# An antibody Fv against a BspA family leucine-rich repeat protein

The starting design is an antibody Fv, a paired heavy and light variable domain, set against a BspA family leucine-rich repeat surface protein from Olsenella sp. AM30-3LB. The target sequence may represent a single domain. All structures and binding effects described here are computed, and none has been tested experimentally.

Target: HFDTSQVTDMRWMFRGCESLTSLDVSSFDTSEVTDMDYMFYDCRSLTLLDVSHFDTSKVTSMRNMFYDCSSLNKITFGDKFVIN

Starting design: VH: EVQLVESGGGLVQPGGSLRLSCAASGFTIKYRTIHWVRQAPGKGLEWVGWIWPVVGLTDYADSVKGRFTISADTSKNTAYLQMNSLRAEDTAVYYCARLDSGRLYWGQGTLVTVSS VL: DIQMTQSPSSLSASVGDRVTITCRASQDIDDDLAWYQQKPGKAPKLLIYSADSLQSGVPSRFSGSGSGTDFTLTISSLQPEDFATYYCQQNFDPPLTFGQGTKVEIK

Backbone model:
Amino acid sequence: HFDTSQVTDMRWMFRGCESLTSLDVSSFDTSEVTDMDYMFYDCRSLTLLDVSHFDTSKVTSMRNMFYDCSSLNKITFGDKFVIN
Amino acid sequence: EVQLVESGGGLVQPGGSLRLSCAASGFTIKYRTIHWVRQAPGKGLEWVGWIWPVVGLTDYADSVKGRFTISADTSKNTAYLQMNSLRAEDTAVYYCARLDSGRLYWGQGTLVTVSS
Amino acid sequence: DIQMTQSPSSLSASVGDRVTITCRASQDIDDDLAWYQQKPGKAPKLLIYSADSLQSGVPSRFSGSGSGTDFTLTISSLQPEDFATYYCQQNFDPPLTFGQGTKVEIK
Repeated sequence: HFDTSQVTDMRWMFRGCESLTSLDVSSFDTSEVTDMDYMFYDCRSLTLLDVSHFDTSKVTSMRNMFYDCSSLNKITFGDKFVIN
Repeated sequence: EVQLVESGGGLVQPGGSLRLSCAASGFTIKYRTIHWVRQAPGKGLEWVGWIWPVVGLTDYADSVKGRFTISADTSKNTAYLQMNSLRAEDTAVYYCARLDSGRLYWGQGTLVTVSS
Repeated sequence: DIQMTQSPSSLSASVGDRVTITCRASQDIDDDLAWYQQKPGKAPKLLIYSADSLQSGVPSRFSGSGSGTDFTLTISSLQPEDFATYYCQQNFDPPLTFGQGTKVEIK
């Protein structure tokens, strides 16, 4: 596990992972993240995504974050997931 | 069968408002990117904006920012384009389209005419 | 924004002719290019996706090629139902942008 507690930029992290059918981000600490642009862009095969632990209170940009997630049928948000 | 049906087009005076609907069947719009694209008579295709209905994420073309608002009602499986402060150059057939793995699947379009 | 330039803007051809339409992107878009056919009064119809993949139900006389910045749509033997306007569209990076269209007319 990488320590993400100091990470401020998660732009493009899973961009273009078109064949990925599952993804576990439960270890991510997003509390200092300011930019999530394109984070799940074109995750076309992903059916489920749990981001219930994401804190987006400092995130100022989510441009195209979930663009063309064409197989997604369930996403779980937590109470700290806000759109700024 | 997957279908999108636009409605709500018509004649409106400059400065007026109109709301278009994009009713979907054969799929659930909640998790899908829905685009609005317009085509002025005799002209090419111009992107207007999109919505991701889960949390209402949107983006707009510069030509319509501040005047148009895209929304969705997932309980009715319908997206909307609210057009305010309409101008003659907004005259077009308006299409909604579903994005599916890089492919656009289009509705039939609805005509909006902005004229005095 | 990624600009898409089609050539030619119009052409005249006879049934049976080989027709070639080109599309150039202002930056490298890999193979994220689609081609659409539009007839008057109708919505655009998808022909080609991912630059060279034929959409289901589209006749095999349609083909696409190219990658990066230069793309081509080819109709190997023009049929009467192919007289239409053709558009390219990039889906590499939003916003979606379209070529200005190529009108294919009967000679």

Numbering runs sequentially along each chain. Binder residues are labelled heavy or light, and all others belong to the target.

The Fv sits mainly on target loops. Heavy CDR-H1 follows the stretch from Tyr67 to the strand residues Lys74 and Ile75, while CDR-H2 covers a hydrophobic patch of Phe66, Leu72, Phe77 and Ile83. CDR-H3 meets Arg44, Asp68 and Ser70, and light CDR-L3 reaches Arg15, Tyr38 and Tyr41. Both chains pack against Tyr67.

## Step 1. Light position 52

The first mutation changes light aspartate 52 to serine in CDR-L2, where the aspartate makes no steady target contact. Checked computationally, it looks like a wash. Serine makes no steady contact either, so the lost charge probably matters little here. The starting design stays.

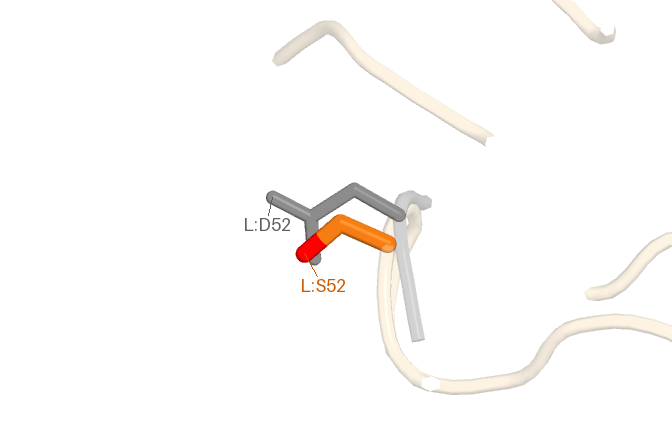
Light aspartate 52 to serine, with the old side chain gray and the new one orange; target residues, blue in other close-ups, are too distant to be drawn. In every panel, a dashed line is a polar contact in that particular model; the description keeps to bonds found in a majority of the models.

## Step 2. Heavy position 32

Heavy arginine 32, in CDR-H1, hydrogen-bonds to Asn73 and to the backbone of Ser70 and Leu72, and packs against Ser70. Changing it to threonine gives a far looser predicted hold. The variant has no reliable modelled placement, so its contacts are unknown. Threonine presumably lacks the reach and hydrogen-bond donors of arginine, which is kept.

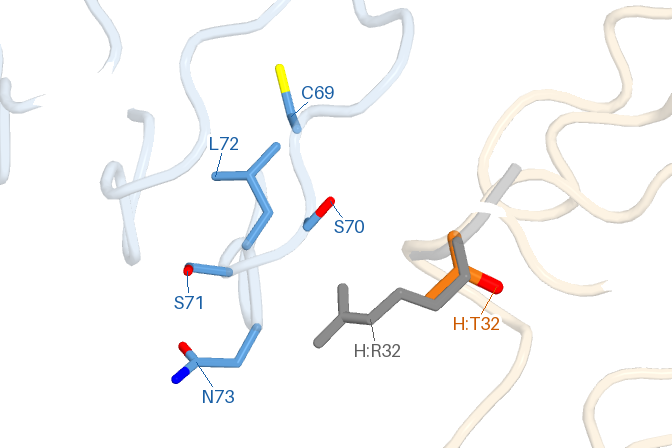
Heavy arginine 32 to threonine, with target residues Cys69 through Asn73.

## Step 3. Heavy position 33

Next comes heavy threonine 33 to asparagine. This CDR-H1 threonine packs against Tyr67 and hydrogen-bonds to the Asp68 backbone. Incorporating asparagine is predicted to boost affinity, and the variant becomes the best design so far. Both contacts persist, while heavy Tyr31 stops packing on Ile75. The contacts do not explain the gain, though the amide may offer better hydrogen-bond geometry.

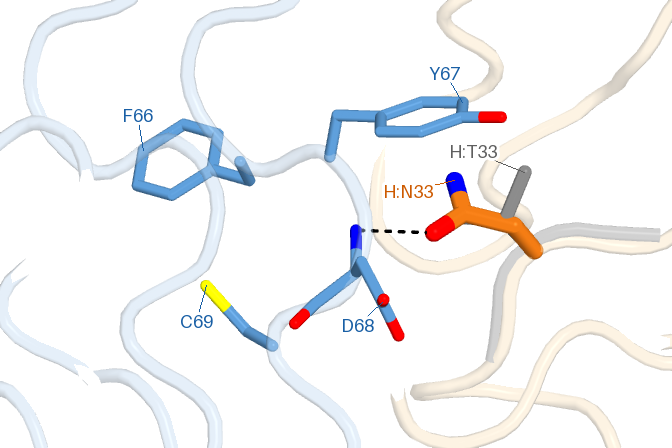
Heavy threonine 33 to asparagine, with target residues Phe66 through Cys69.

## Step 4. Light position 91

Light asparagine 91, in CDR-L3, only grazes Tyr41, Arg44, Tyr67 and Asp68. When it is mutated to tyrosine, predicted binding is roughly preserved. The ring merely brushes Tyr41 and Arg44, and a like-charge approach between light Asp32 and Glu18 disappears. The extra bulk apparently finds little to grip, and asparagine stays.

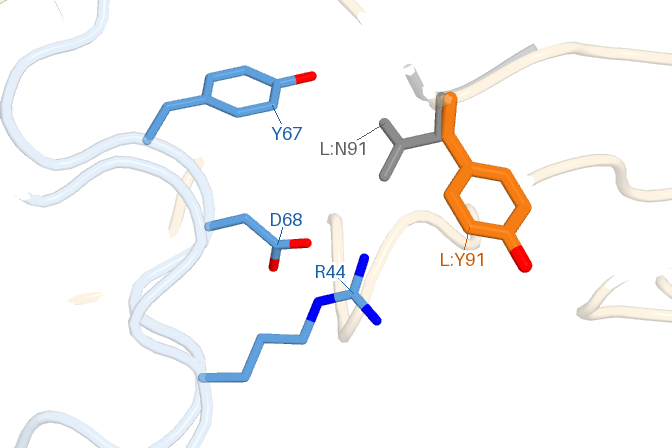
Light asparagine 91 to tyrosine, with target Arg44, Tyr67 and Asp68.

## Step 5. Heavy position 101

Heavy serine 101, in CDR-H3, hydrogen-bonds through its backbone to Arg44, Asp68 and Ser70. When arginine is introduced, the modelled complex is about as tight as before. The backbone bonds survive, and the new side chain packs against Arg44, where like charges may offset the added contact. Serine is retained.

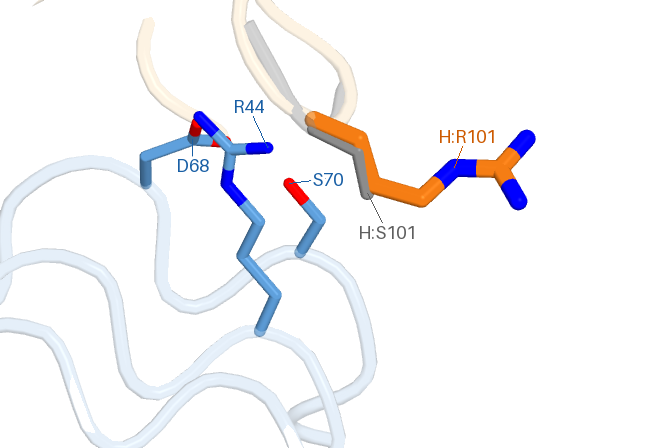
Heavy serine 101 to arginine, with target Arg44, Asp68 and Ser70.

## Step 6. Light position 92

The backbone of light Phe92, in CDR-L3, hydrogen-bonds to Arg15 and Tyr41. Changing phenylalanine 92 to leucine yields a worse predicted binder. Of these bonds, only the one to Tyr41 remains, and heavy His35 loses its hydrogen bond to Tyr67. The ring may help position the loop, and phenylalanine stays.

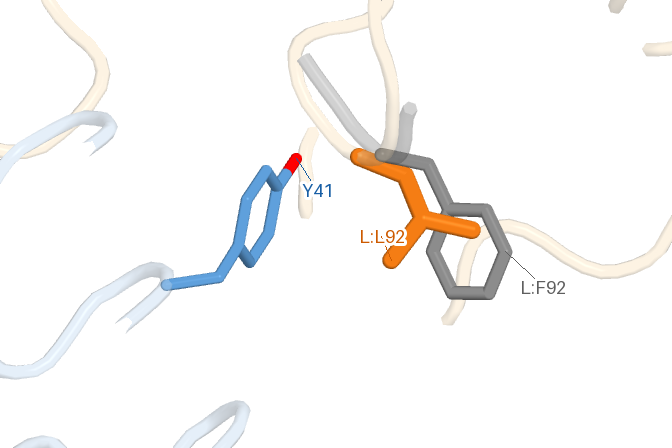
Light phenylalanine 92 to leucine, with target Tyr41.

## Step 7. Heavy position 32

This step changes heavy arginine 32 to glycine, at the residue that bonds to Ser70, Leu72 and Asn73. In the calculation, it looks like a large downgrade. As with threonine, no trustworthy binding arrangement emerges. Glycine has no side chain to replace those bonds and may also loosen CDR-H1. Arginine remains.

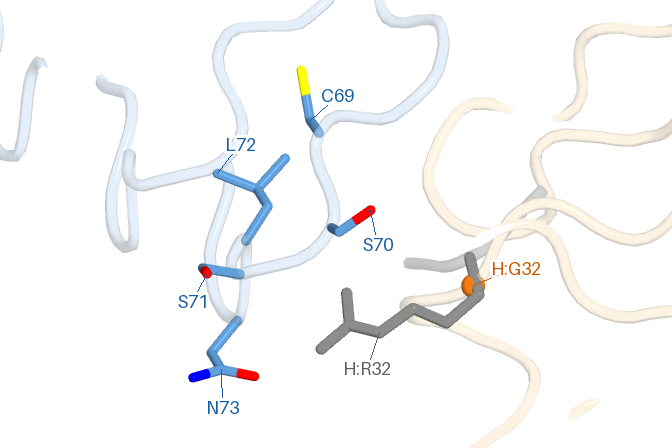
Heavy arginine 32 to glycine, laid onto the earlier design's pose, with target residues Cys69 through Asn73.

## Step 8. Heavy position 102

Heavy glycine 102, in CDR-H3, makes a backbone hydrogen bond to Asp68. Changing it to isoleucine loosens the predicted hold. The bond persists, so the contacts give no explanation. A branched side chain may strain the loop or crowd a charged surface, and glycine is kept.

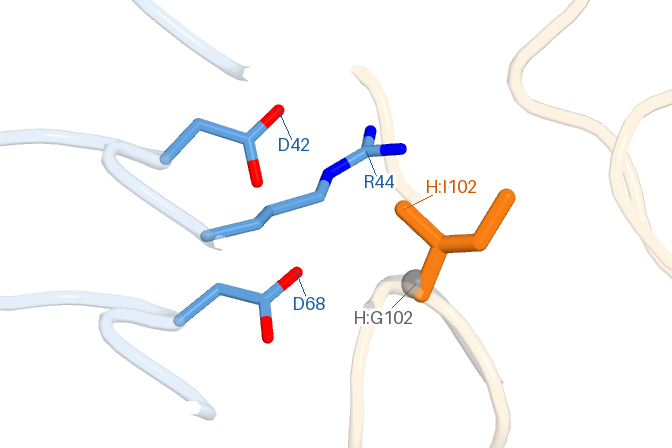
Heavy glycine 102 to isoleucine, with target Asp42, Arg44 and Asp68.

## Step 9. Light position 94

Light proline 94, in CDR-L3, packs against Tyr41, Asn64 and Tyr67. Incorporating glycine is expected to reduce affinity. Glycine only skims Asn64, and light Asp93 loses its salt bridge with Arg15, although light Asn91 gains a backbone hydrogen bond to Tyr41. Proline probably supplies both packing surface and loop rigidity, and it stays.

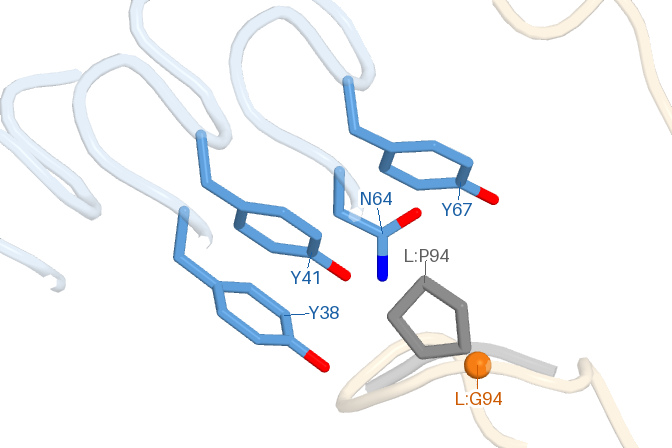
Light proline 94 to glycine, with target Tyr38, Tyr41, Asn64 and Tyr67.

## Step 10. Heavy position 32

Heavy arginine 32, with its bonds to Ser70, Leu72 and Asn73, is now mutated to serine. Predicted binding is diminished, though less severely than with threonine or glycine, and arginine is retained.

Serine makes no steady target contact. Elsewhere, heavy Trp50 gains a hydrogen bond to Asn64, heavy Leu57 packs on Phe66, and light Pro94 packs on Tyr38. Heavy His35 loses its bond to Tyr67, and light Asp93 its packing on Tyr38. All three replacements are short, which suggests that reach matters, though why serine fares better is unclear.

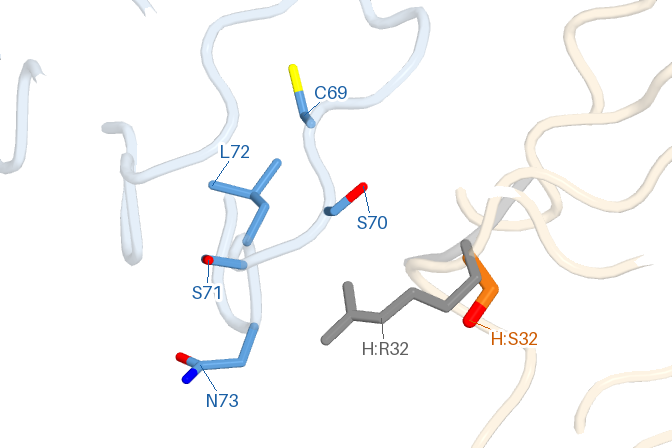
Heavy arginine 32 to serine, with target residues Cys69 through Asn73.

## Step 11. Heavy position 35

Heavy histidine 35, in CDR-H1, packs against Tyr67 and hydrogen-bonds to it. When aspartate is introduced, the predicted complex is little different. Aspartate hardly reaches Tyr67, so the histidine contact seems dispensable, and its loss in other variants is a weak explanation for their outcomes. With nothing gained, histidine stays.

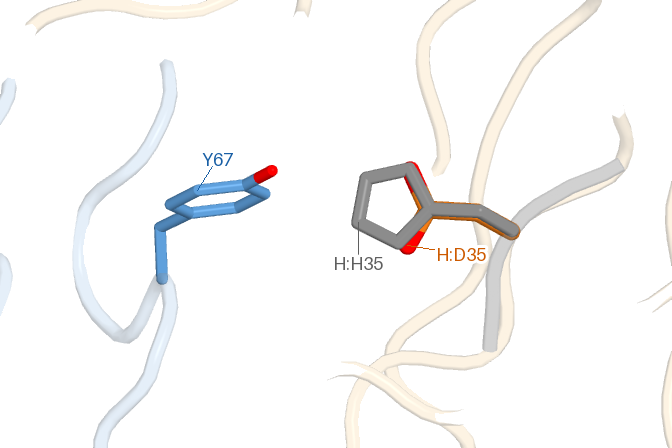
Heavy histidine 35 to aspartate, with target Tyr67.

## Step 12. Light position 92

Light phenylalanine 92, whose backbone bonds to Arg15 and Tyr41, is changed to isoleucine. The result is a worse predicted binder, so phenylalanine remains. Both backbone bonds survive, heavy Leu57 gains packing on Phe66, and heavy His35 loses its bond to Tyr67. The missing Arg15 bond in the leucine variant therefore cannot explain both results. A structural role for the ring would fit both, but the contacts do not establish one.

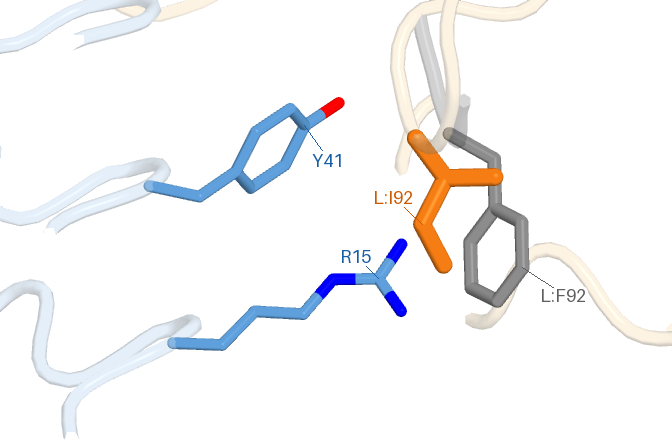
Light phenylalanine 92 to isoleucine, with target Arg15 and Tyr41.

## Step 13. Heavy position 50

Heavy tryptophan 50, in CDR-H2, packs against Asn64 and Tyr67. Checked computationally, its mutation to isoleucine looks like a downgrade. Isoleucine packs only on Tyr67, and heavy His35 loses its bond to that residue, while heavy Tyr31 regains Ile75. The broad indole ring probably fills this space better, and tryptophan is kept.

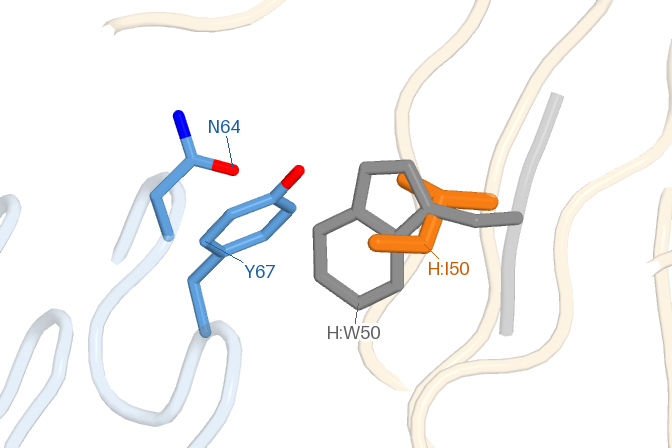
Heavy tryptophan 50 to isoleucine, with target Asn64 and Tyr67.

## Step 14. Heavy position 101

Here the mutation is heavy serine 101 to aspartate, where the backbone bonds to Arg44, Asp68 and Ser70. The predicted hold becomes looser, and serine stays. The backbone bonds remain and a salt bridge forms with Arg44, while heavy His35 loses its bond to Tyr67. Repulsion from Asp68, or the cost of shedding water from a carboxylate, may outweigh the salt bridge. That would fit the tolerance of arginine at this position.

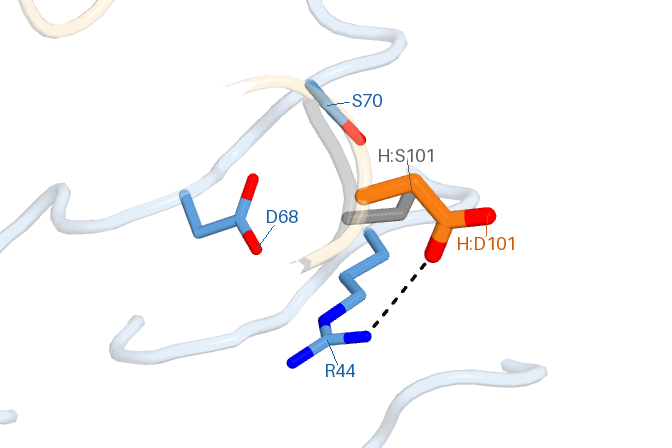
Heavy serine 101 to aspartate, with target Arg44, Asp68 and Ser70.

## Step 15. Heavy position 52

Heavy tryptophan 52, in CDR-H2, packs against Phe66, Leu72 and Ile75. Incorporating phenylalanine is predicted to boost affinity, making this the best design so far.

Phenylalanine keeps Phe66 and Ile75 but gives up Leu72. Heavy Tyr31 now packs on Ile75 and hydrogen-bonds to its backbone, and heavy Leu57 reaches Met62. Heavy His35 loses its bond to Tyr67, and light Asp93 its packing on Tyr38. The smaller ring may let neighbouring residues settle closer to the target.

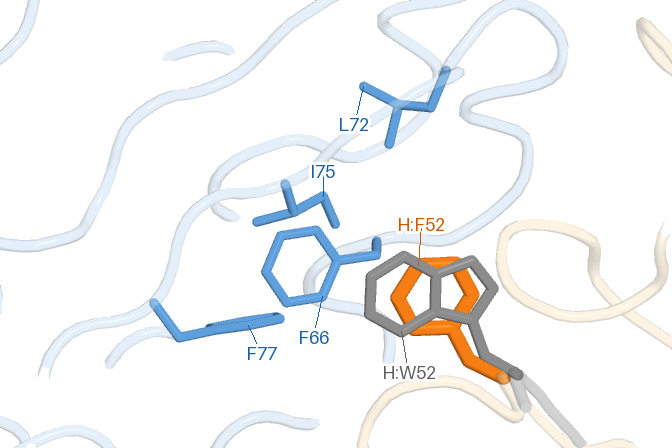
Heavy tryptophan 52 to phenylalanine, with target Phe66, Leu72, Ile75 and Phe77.

## Step 16. Heavy position 57

Heavy leucine 57, also in CDR-H2, packs against Met62, Phe66 and Ile83. When it is mutated to phenylalanine, predicted binding is enhanced, and the variant becomes the best design so far. The ring touches the same residues and plausibly covers their nonpolar surface more fully. Light Asp93 regains its packing on Tyr38, while heavy Val54 loses contact with Phe77.

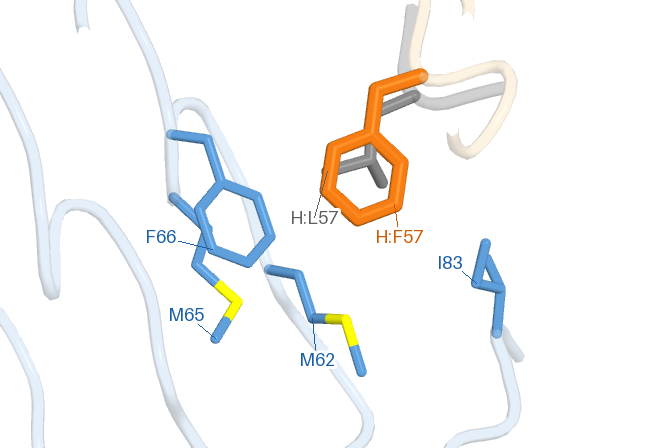
Heavy leucine 57 to phenylalanine, with target Met62, Met65, Phe66 and Ile83.

## Step 17. Heavy position 59

Heavy aspartate 59, in CDR-H2, forms a salt bridge with Arg63. When tryptophan is introduced, the modelled complex is weaker. The ring packs against Arg63, but this apparently does not make up for the lost charge pairing. Aspartate is retained.

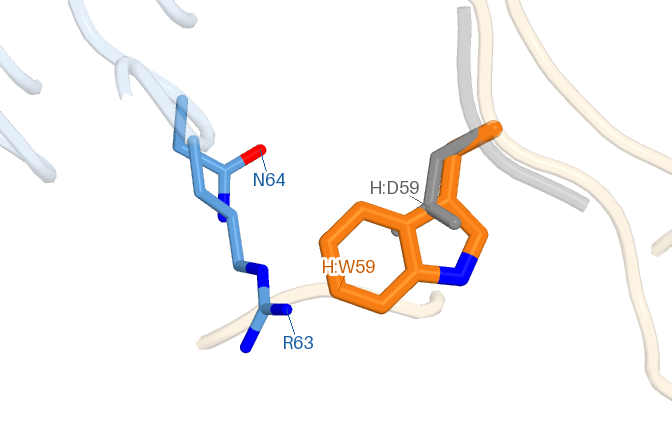
Heavy aspartate 59 to tryptophan, with target Arg63 and Asn64.

## The resulting design

The best design overall comes from step 16 and carries three heavy-chain mutations: threonine 33 to asparagine, tryptophan 52 to phenylalanine and leucine 57 to phenylalanine. It is predicted to bind far better than the starting design, with a confidently modelled interface.

Final design: VH: EVQLVESGGGLVQPGGSLRLSCAASGFTIKYRNIHWVRQAPGKGLEWVGWIFPVVGFTDYADSVKGRFTISADTSKNTAYLQMNSLRAEDTAVYYCARLDSGRLYWGQGTLVTVSS VL: DIQMTQSPSSLSASVGDRVTITCRASQDIDDDLAWYQQKPGKAPKLLIYSADSLQSGVPSRFSGSGSGTDFTLTISSLQPEDFATYYCQQNFDPPLTFGQGTKVEIK

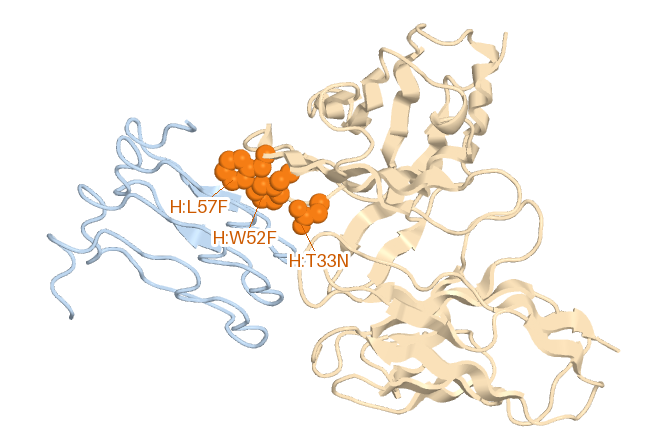
The final complex, with the target pale blue, the binder pale orange and the side chains that differ from the start as orange spheres.

## What this target wants from a binder

The predictions favor arginine at heavy 32 above all, reaching the backbone of Ser70 and Leu72. Over the hydrophobic patch, they favor phenylalanine at heavy 52, against Phe66 and Ile75, and at heavy 57, against Met62, Phe66 and Ile83. Around Tyr67, they favor asparagine at heavy 33, tryptophan at heavy 50 and proline at light 94. Heavy 59 is best left as aspartate facing Arg63, heavy 102 as glycine and light 92 as phenylalanine.

Heavy Tyr31 against Leu72 through Ile75, and light Asp93 against Arg15 and Tyr38, also contribute to the modelled interface, although neither is varied here. Light 52, light 91 and heavy 35 each tolerate the one substitution tried.

The predictions argue against short side chains at heavy 32, aspartate at heavy 101, added bulk at heavy 102 and glycine at light 94. They also disfavor replacing the rings at heavy 50 and light 92 with aliphatic groups, or trading the Arg63 salt bridge for aromatic packing.